# Designing a minibinder for a PrpR N-terminal domain-containing protein

The target is a PrpR N-terminal domain-containing protein from a Sinobaca species.

Target sequence: MIVKIGILAPYRGLEHVVLDQAAQIDGIEIEVSVTREVDALRQAALLEERGVDVLVSRGLTAETIKGSVSVPLIEIEVSGFDILRTLLLVKGTKEQARVIGFPSVCSGVSEVSKLLAFSIPYTQVNTTAETERAVQAAWEAGTSLIIGDAVTMSFAEKFGLKGIMITSGKESVAQAIQQARQIGHVLLKKNRKRRPINR

Starting binder: MEELKKKFDKKLDEFYKMLKEKLSKEYGEELAEVLAQQILSNPSNFDYLVERFDLSDELIEKFEEIENDEEYKELKKKFKQ

Folding the sequences together gives this model.
Amino acid sequence: MIVKIGILAPYRGLEHVVLDQAAQIDGIEIEVSVTREVDALRQAALLEERGVDVLVSRGLTAETIKGSVSVPLIEIEVSGFDILRTLLLVKGTKEQARVIGFPSVCSGVSEVSKLLAFSIPYTQVNTTAETERAVQAAWEAGTSLIIGDAVTMSFAEKFGLKGIMITSGKESVAQAIQQARQIGHVLLKKNRKRRPINR
Amino acid sequence: MEELKKKFDKKLDEFYKMLKEKLSKEYGEELAEVLAQQILSNPSNFDYLVERFDLSDELIEKFEEIENDEEYKELKKKFKQ
Repeated sequence: MIVKIGILAPYRGLEHVVLDQAAQIDGIEIEVSVTREVDALRQAALLEERGVDVLVSRGLTAETIKGSVSVPLIEIEVSGFDILRTLLLVKGTKEQARVIGFPSVCSGVSEVSKLLAFSIPYTQVNTTAETERAVQAAWEAGTSLIIGDAVTMSFAEKFGLKGIMITSGKESVAQAIQQARQIGHVLLKKNRKRRPINR
Repeated sequence: MEELKKKFDKKLDEFYKMLKEKLSKEYGEELAEVLAQQILSNPSNFDYLVERFDLSDELIEKFEEIENDEEYKELKKKFKQ
């Protein structure tokens, strides 16, 4: 039984990690669409039309499609390892840096930065509109380096700010794909039991 | 247009592998992966990464070859996905 998994990747680098991890997992078929948040609804619909059993996405892209898709949606979570790897890119920078992110990202930044023995200010956001306002406010305050997700990077670019994206590593991606396979497998078994076979 | 997408997908895949290989030798596999994802996904931060991680001329030339390609610029304008 093959689970068809559609993945909406908000940035291109995620596609490579997804394909690498998927190659190590049996019983799945992967289709990846590198999709900006503004196109997420259309691309999710296309993946559903192609017959995917489960969708996987991350962050604001996942929030955007949540109420509009009929298949299960699995979210790639931002882990402490993801935050650690990201903060290592900026630790010791001379730039005036700020993290802009969801509460879980900001909580993780607070914990990991303490372990790394440095401090970085952060602004909590919950929506695209809050993210835009937060990036604008940081720009007005003299921030020169923004750390955040793909949507945050789009706004940073709009204001001419430098950006470092919080990226997902192997472990977060592998966990999401395995979860998607598990849920898809359960649904395929339930659909077989509920669908009559021609007699 | 679809053949143009395939051409640049292949070029970007090759660059990703080059980034991981060369950066892993200097920074280890974990940091190399993060740097490769950054460079591929957010090209506007390239100058910051060049300075901070002292990226080689070879990597700079390859990045600029891809980002300044006229067909690629046209592809990015037409494809928002």

Nothing here is measured in a laboratory: every structure is predicted, and every outcome is a computed judgment of the interface.

## The binder's central helices and C-terminal end

Q: In round 1, is S41G/Y48N/R52Q/F53L expected to increase the binder's affinity?

A: No; a large decrease is expected, and the starting design remains the baseline. The variant cannot be placed reliably on the target, so only the old contacts offer clues. Binder Ser41 hydrogen-bonds to the backbone of target Gly13, while binder Tyr48, Arg52 and Phe53 gather around target Leu89. Shrinking them together plausibly undermines both patches.

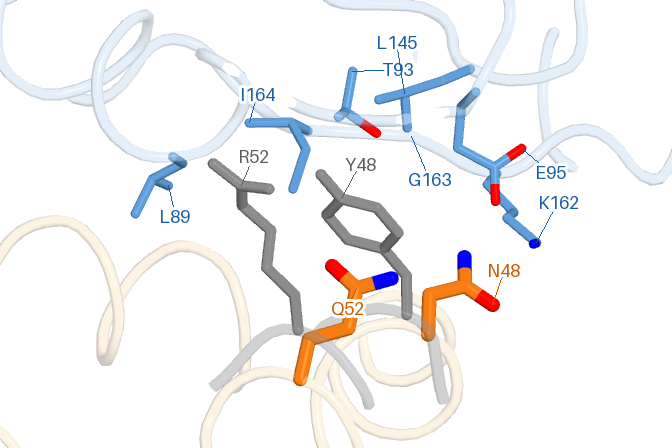
Y48N/R52Q is overlaid on the starting pose near target Leu89, Thr93 and Ile164, with old side chains gray, new ones orange and target residues blue. The close-ups each come from a single predicted structure, whose polar contacts are dashed; the discussion ignores those that don't recur across predictions.

Q: Assuming round 2's K76Y variant were built, would it beat the baseline at binding?

A: Probably not; it is predicted to fall short and is dropped. Neither lysine nor tyrosine here keeps a lasting contact with the target. Packing against target Met153 and Val90 diminishes elsewhere, but the contacts do not explain why.

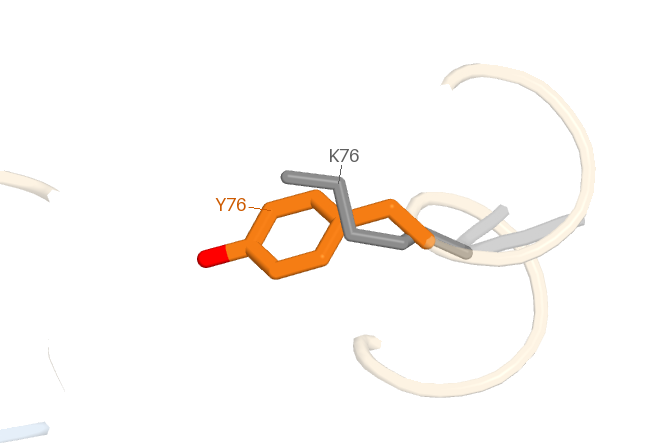
K76Y is shown with no target residue near enough to draw.

Q: Is round 3's Q38N/L40I/Y48F/R52K variant a weaker or stronger partner?

A: Stronger, the prediction suggests, and it becomes the baseline. Binder Phe48 gives up tyrosine's hydrogen bonds but nestles against target Val90, Thr93, Glu95, Leu145 and Ile164, a largely nonpolar patch that may suit a plain ring. Binder Ile40 adds target Gly13 to its contact with Arg12. The binder's shorter Asn38 and Lys52 retain hydrogen bonds to the target backbone at Met165 and Lys91, respectively. No single substitution can take the credit.

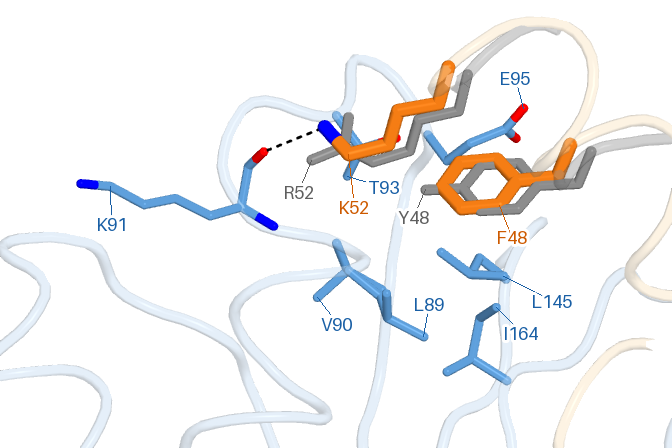
Y48F/R52K is shown with target Leu89, Val90, Lys91, Thr93, Leu145 and Ile164.

Q: In round 4, is Y16Q/I40L/S41W/F79Y tolerated without loss of affinity?

A: No, predicted affinity falls sharply, and the baseline stands. Binder positions 16, 40 and 79 disengage from target His16, Arg12 and Arg36, respectively. Binder Trp41 lies against target Tyr11, Met153 and Met165 but lacks serine's hydrogen bond to Gly13. Its bulk may pry the surfaces apart, though that effect is not isolated.

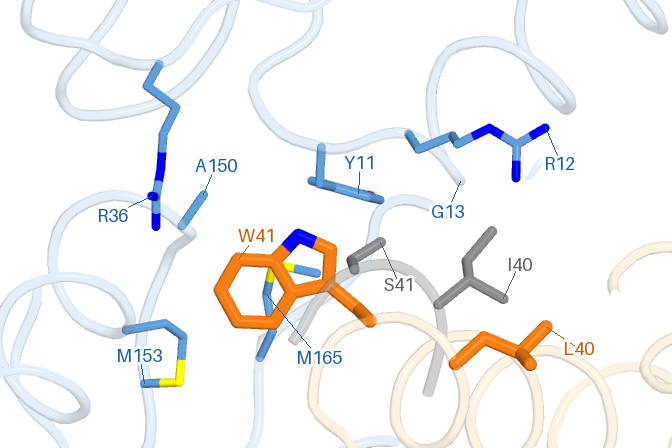
I40L/S41W is shown with target Tyr11, Arg12, Gly13, Met153 and Met165.

Q: In round 5, is the effect of Y27R/F79M on affinity positive, negative or null?

A: Positive, as computed, and both substitutions carry forward. Binder position 27 has no persistent target contact before or after. Binder Met79 keeps the backbone hydrogen bond to target Arg36 while losing phenylalanine's packing against target Val34 and Arg36. These contacts leave the gain unexplained.

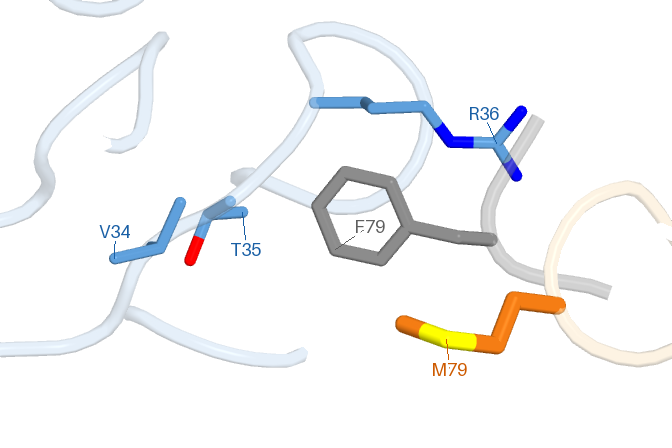
F79M is shown beside target Val34, Thr35 and Arg36.

## Around target His16, Arg85 and Leu89

Q: Where does round 6's Y16F/E29R/E30D/L35R variant land relative to the baseline?

A: Below it in the prediction, so it is set aside. Binder Phe16 still meets target His16, binder Arg35 still meets target Leu89, and position 29 stays out of contact. Shortening binder Glu30 to aspartate removes its salt bridge with target Arg85. That loss, or putting a charge against nonpolar Leu89, could be responsible.

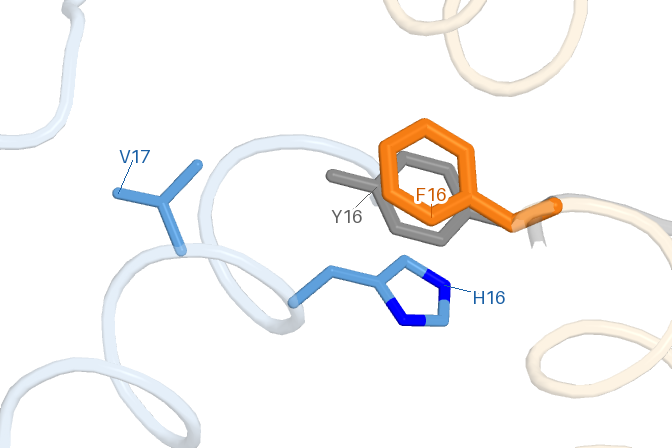
Y16F is shown beside target His16 and Val17.

Q: In round 7, is D13E/V34K/N38D/N45D expected to increase affinity?

A: No; a steep decrease is expected, with no dependable bound arrangement, and the baseline holds. Binder Asp13 originally hydrogen-bonds to target His16. Binder Val34 rests against target Arg85 and Leu89, where lysine might be repelled by the arginine. Binder Asn38 and Asn45 hydrogen-bond to the target backbone at Met165 and Gly163; aspartate, lacking an amide donor, may serve poorly there.

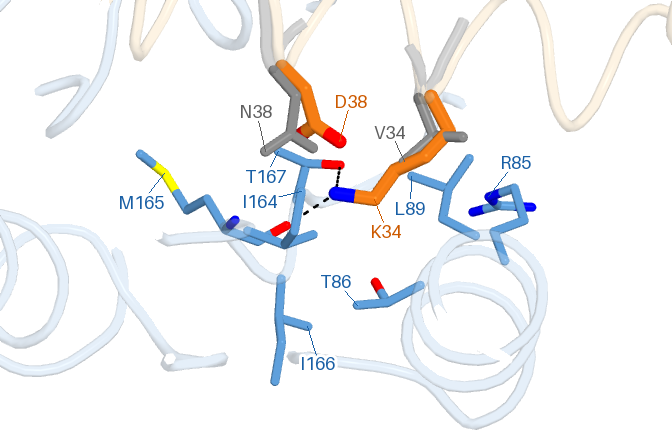
V34K/N38D is shown with target Arg85, Leu89, Ile164 and Met165.

Q: If round 8's Y16D/S41G/N45F/K52Q variant were built, would it outdo the baseline?

A: Probably not; it is predicted to fall far short and is discarded. Its placement is too uncertain to read new contacts. In the baseline, binder Tyr16 leans on target His16, while binder Ser41, Asn45 and Lys52 hydrogen-bond to the target backbone at Gly13, Gly163 and Lys91. Glycine and phenylalanine offer no side-chain hydrogen bonds, which may contribute.

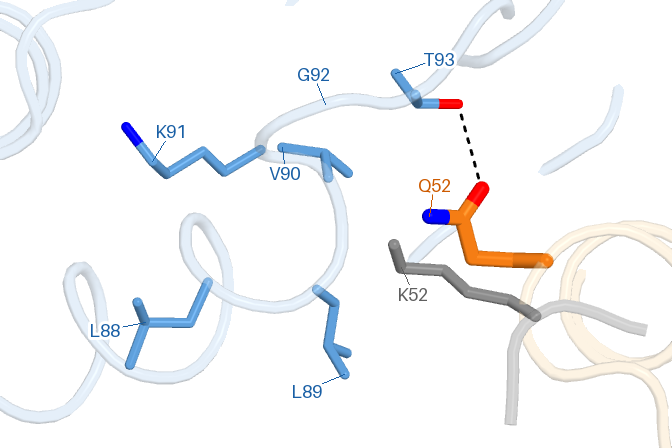
K52Q is shown near target Leu89, Val90 and Lys91.

Q: Does Y16D alone, in round 9, make a weaker or stronger partner?

A: Weaker, as modelled, so tyrosine stays. Binder Asp16 only grazes target His16, and binder Asp13 also stops packing against that histidine. A short, charged side chain apparently cannot replace the broad surface of the ring.

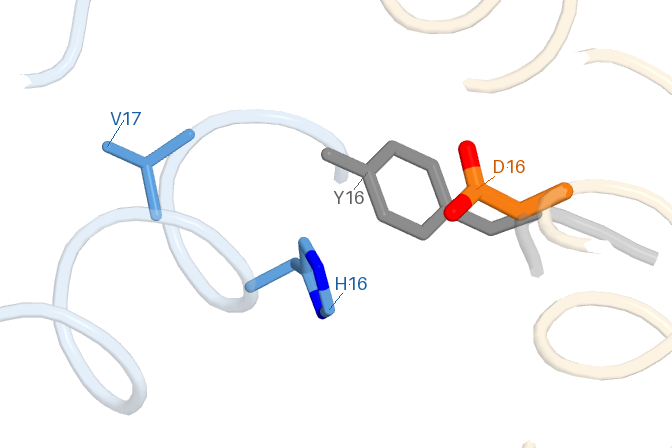
Y16D is shown beside target His16 and Val17.

Q: In round 10, is Y16D/F53I tolerated without loss of affinity?

A: No, much predicted affinity is lost, and neither substitution is kept. Binder Asp16 again hardly reaches target His16, and now binder positions 53 and 34 both lose contact with target Leu89. The drop exceeds that of Y16D alone, implicating F53I in this background. Isoleucine probably lacks phenylalanine's reach.

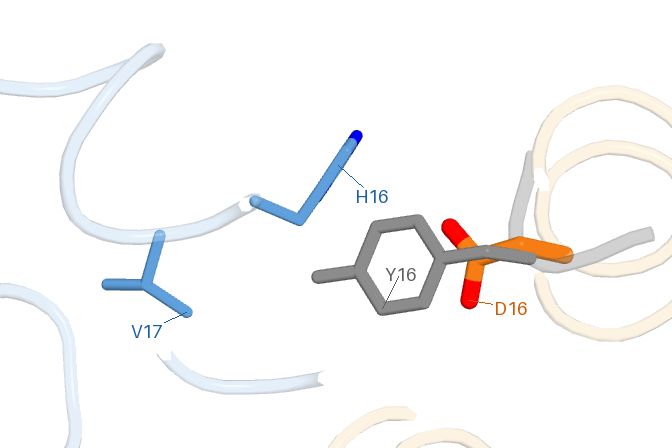
Y16D, from the Y16D/F53I variant, is shown with target His16 and Val17.

Q: In round 11, is the effect of L35Y on affinity positive, negative or null?

A: Strongly negative in the prediction, so leucine remains. Binder Tyr35 still touches target Leu89, and some new contacts form. However, binder Ser41, Phe48 and Leu49 lose their packing against target Met165, Thr93 and Ile164, respectively. The larger ring may shift the binder enough to loosen distant contacts.

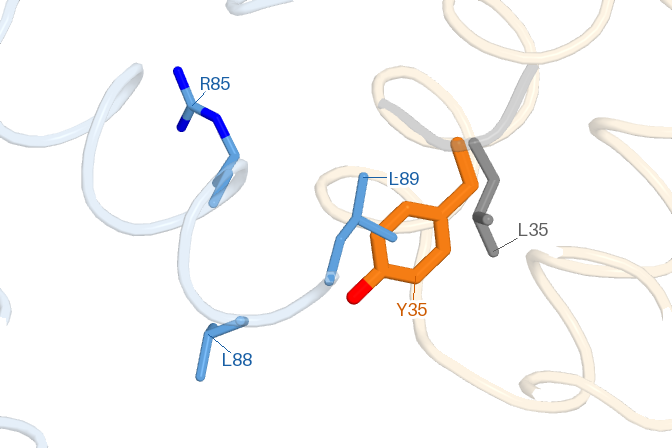
L35Y is shown with target Arg85, Leu88 and Leu89.

## The target's Gly163 strand and the neighboring nonpolar patch

Q: Where does round 12's N45S variant land relative to the baseline?

A: Above it, as computed, and it becomes the new baseline. Binder Asn45 touches target Lys162 and hydrogen-bonds to the Gly163 backbone. After the substitution, binder Ser45 and Ser44 both bond to target Gly163 backbone to backbone, and binder Phe48 gains contact with target Val90. Although some contacts elsewhere lapse, the smaller side chain seems to let the main chains pair more closely.

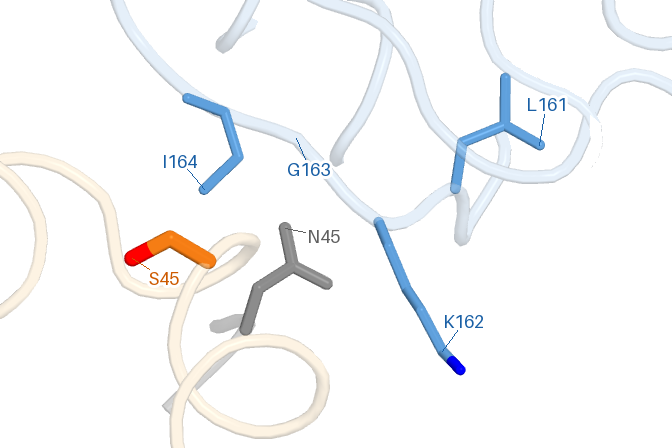
N45S is shown beside target Leu161, Lys162, Gly163 and Ile164.

Q: In round 13, is Y16L/F48Y expected to increase affinity?

A: No; a decrease is expected, and the baseline is unchanged. Binder Leu16 maintains contact with target His16, while binder Tyr48 regains hydrogen bonds to target Thr93 and the Leu89 backbone. Binder Lys52 loses its own bond to that backbone, so the hydroxyl may merely compete with it. This agrees with round 3, although Y16L could also account for the loss.

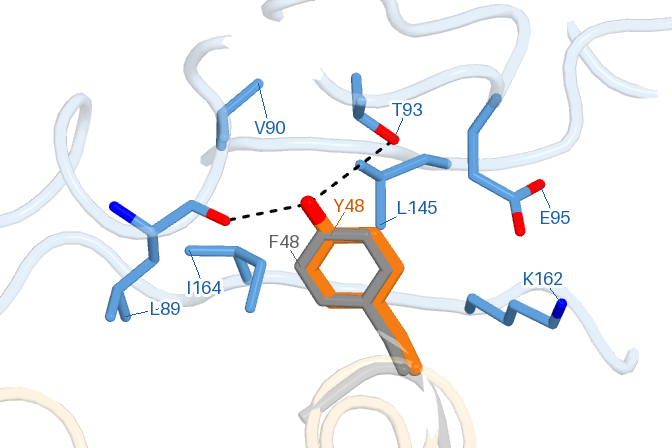
F48Y is shown among target Leu89, Thr93, Glu95, Leu145 and Ile164.

Q: Assuming round 14's L31E/V34P/K52R/F53A variant were built, would it beat the baseline?

A: Probably not; it is predicted to bind less well and is left behind. Binder Arg52 preserves hydrogen bonds to the target backbone at Leu89 and Lys91, and binder Pro34 still meets target Arg85 and Leu89. Binder Ala53 loses the ring's contact with Leu89, and Glu31 loses leucine's glancing one. Uncovering that target leucine is a plausible cost, as is proline straining the binder's second helix.

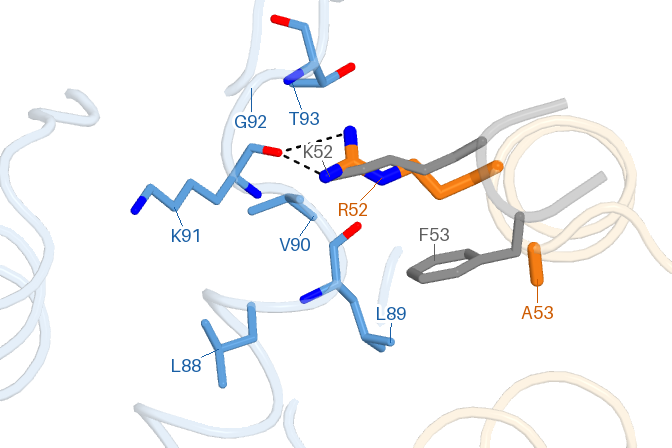
K52R/F53A is shown near target Leu89, Val90 and Lys91.

Q: Is round 15's L12Q/E30L/F48T/K52E variant a weaker or stronger partner?

A: Far weaker, by prediction, and the baseline stays. Binder Gln12 trades packing for a hydrogen bond with target Arg12, but binder Leu30 cannot form the salt bridge to target Arg85. Binder Thr48 merely brushes target Leu145 and Ile164, and binder Glu52 touches target Thr93 instead of bonding to the nearby backbone. Several anchors disappear together, so their individual costs are unknown.

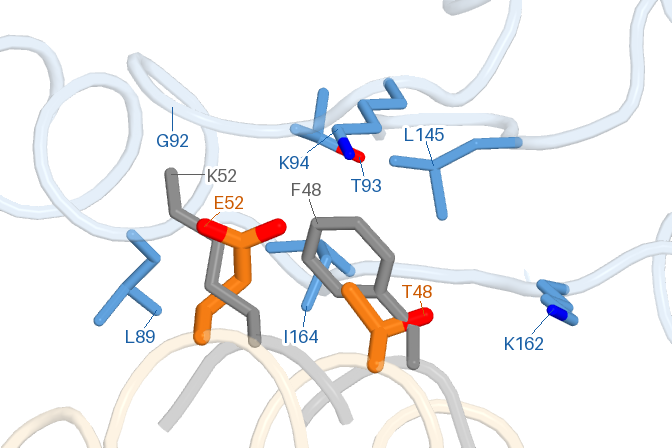
F48T/K52E is shown with target Leu89, Thr93, Leu145, Lys162 and Ile164.

## The interface as a whole

The best design comes from round 12. It carries Y27R/Q38N/L40I/N45S/Y48F/R52K/F79M, has a confidently modelled interface, and is predicted to bind far better than the start.

Final binder: MEELKKKFDKKLDEFYKMLKEKLSKERGEELAEVLAQNIISNPSSFDFLVEKFDLSDELIEKFEEIENDEEYKELKKKMKQ

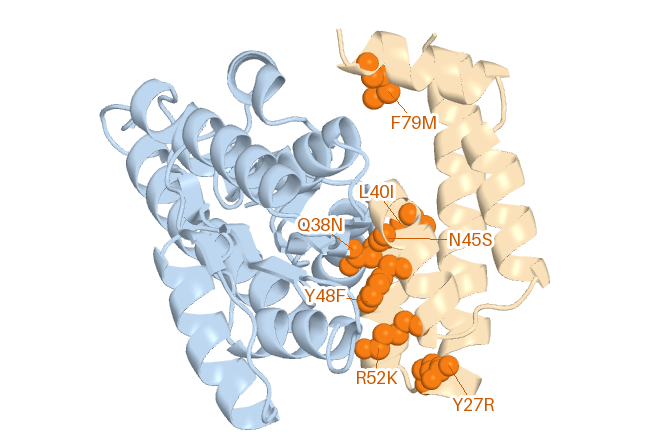
The final complex shows the target in pale blue, the binder in pale orange and the substituted side chains as orange spheres.

The predictions favor nonpolar cover for target Leu89 from binder Val34, Leu35 and Phe53, with binder Phe48 against target Val90, Leu145 and Ile164. They also favor compact polar residues along the target backbone: binder Asn38, Ser41, Asn42 and, most directly supported, Ser45. Around these sit the binder's aromatic Tyr16 against target His16, its long acidic Glu30 paired with target Arg85, and its Lys52 donating hydrogen bonds to the target backbone at Leu89 and Lys91.

The clearest predicted liabilities in the binder are tyrosine at 35, aspartate at 16 and, alongside that aspartate, isoleucine at 53. Grouped substitutions argue more tentatively against small residues at 48, glycine or tryptophan at 41, negative charges at 38, 45 or 52, and breaking the salt bridge at 30.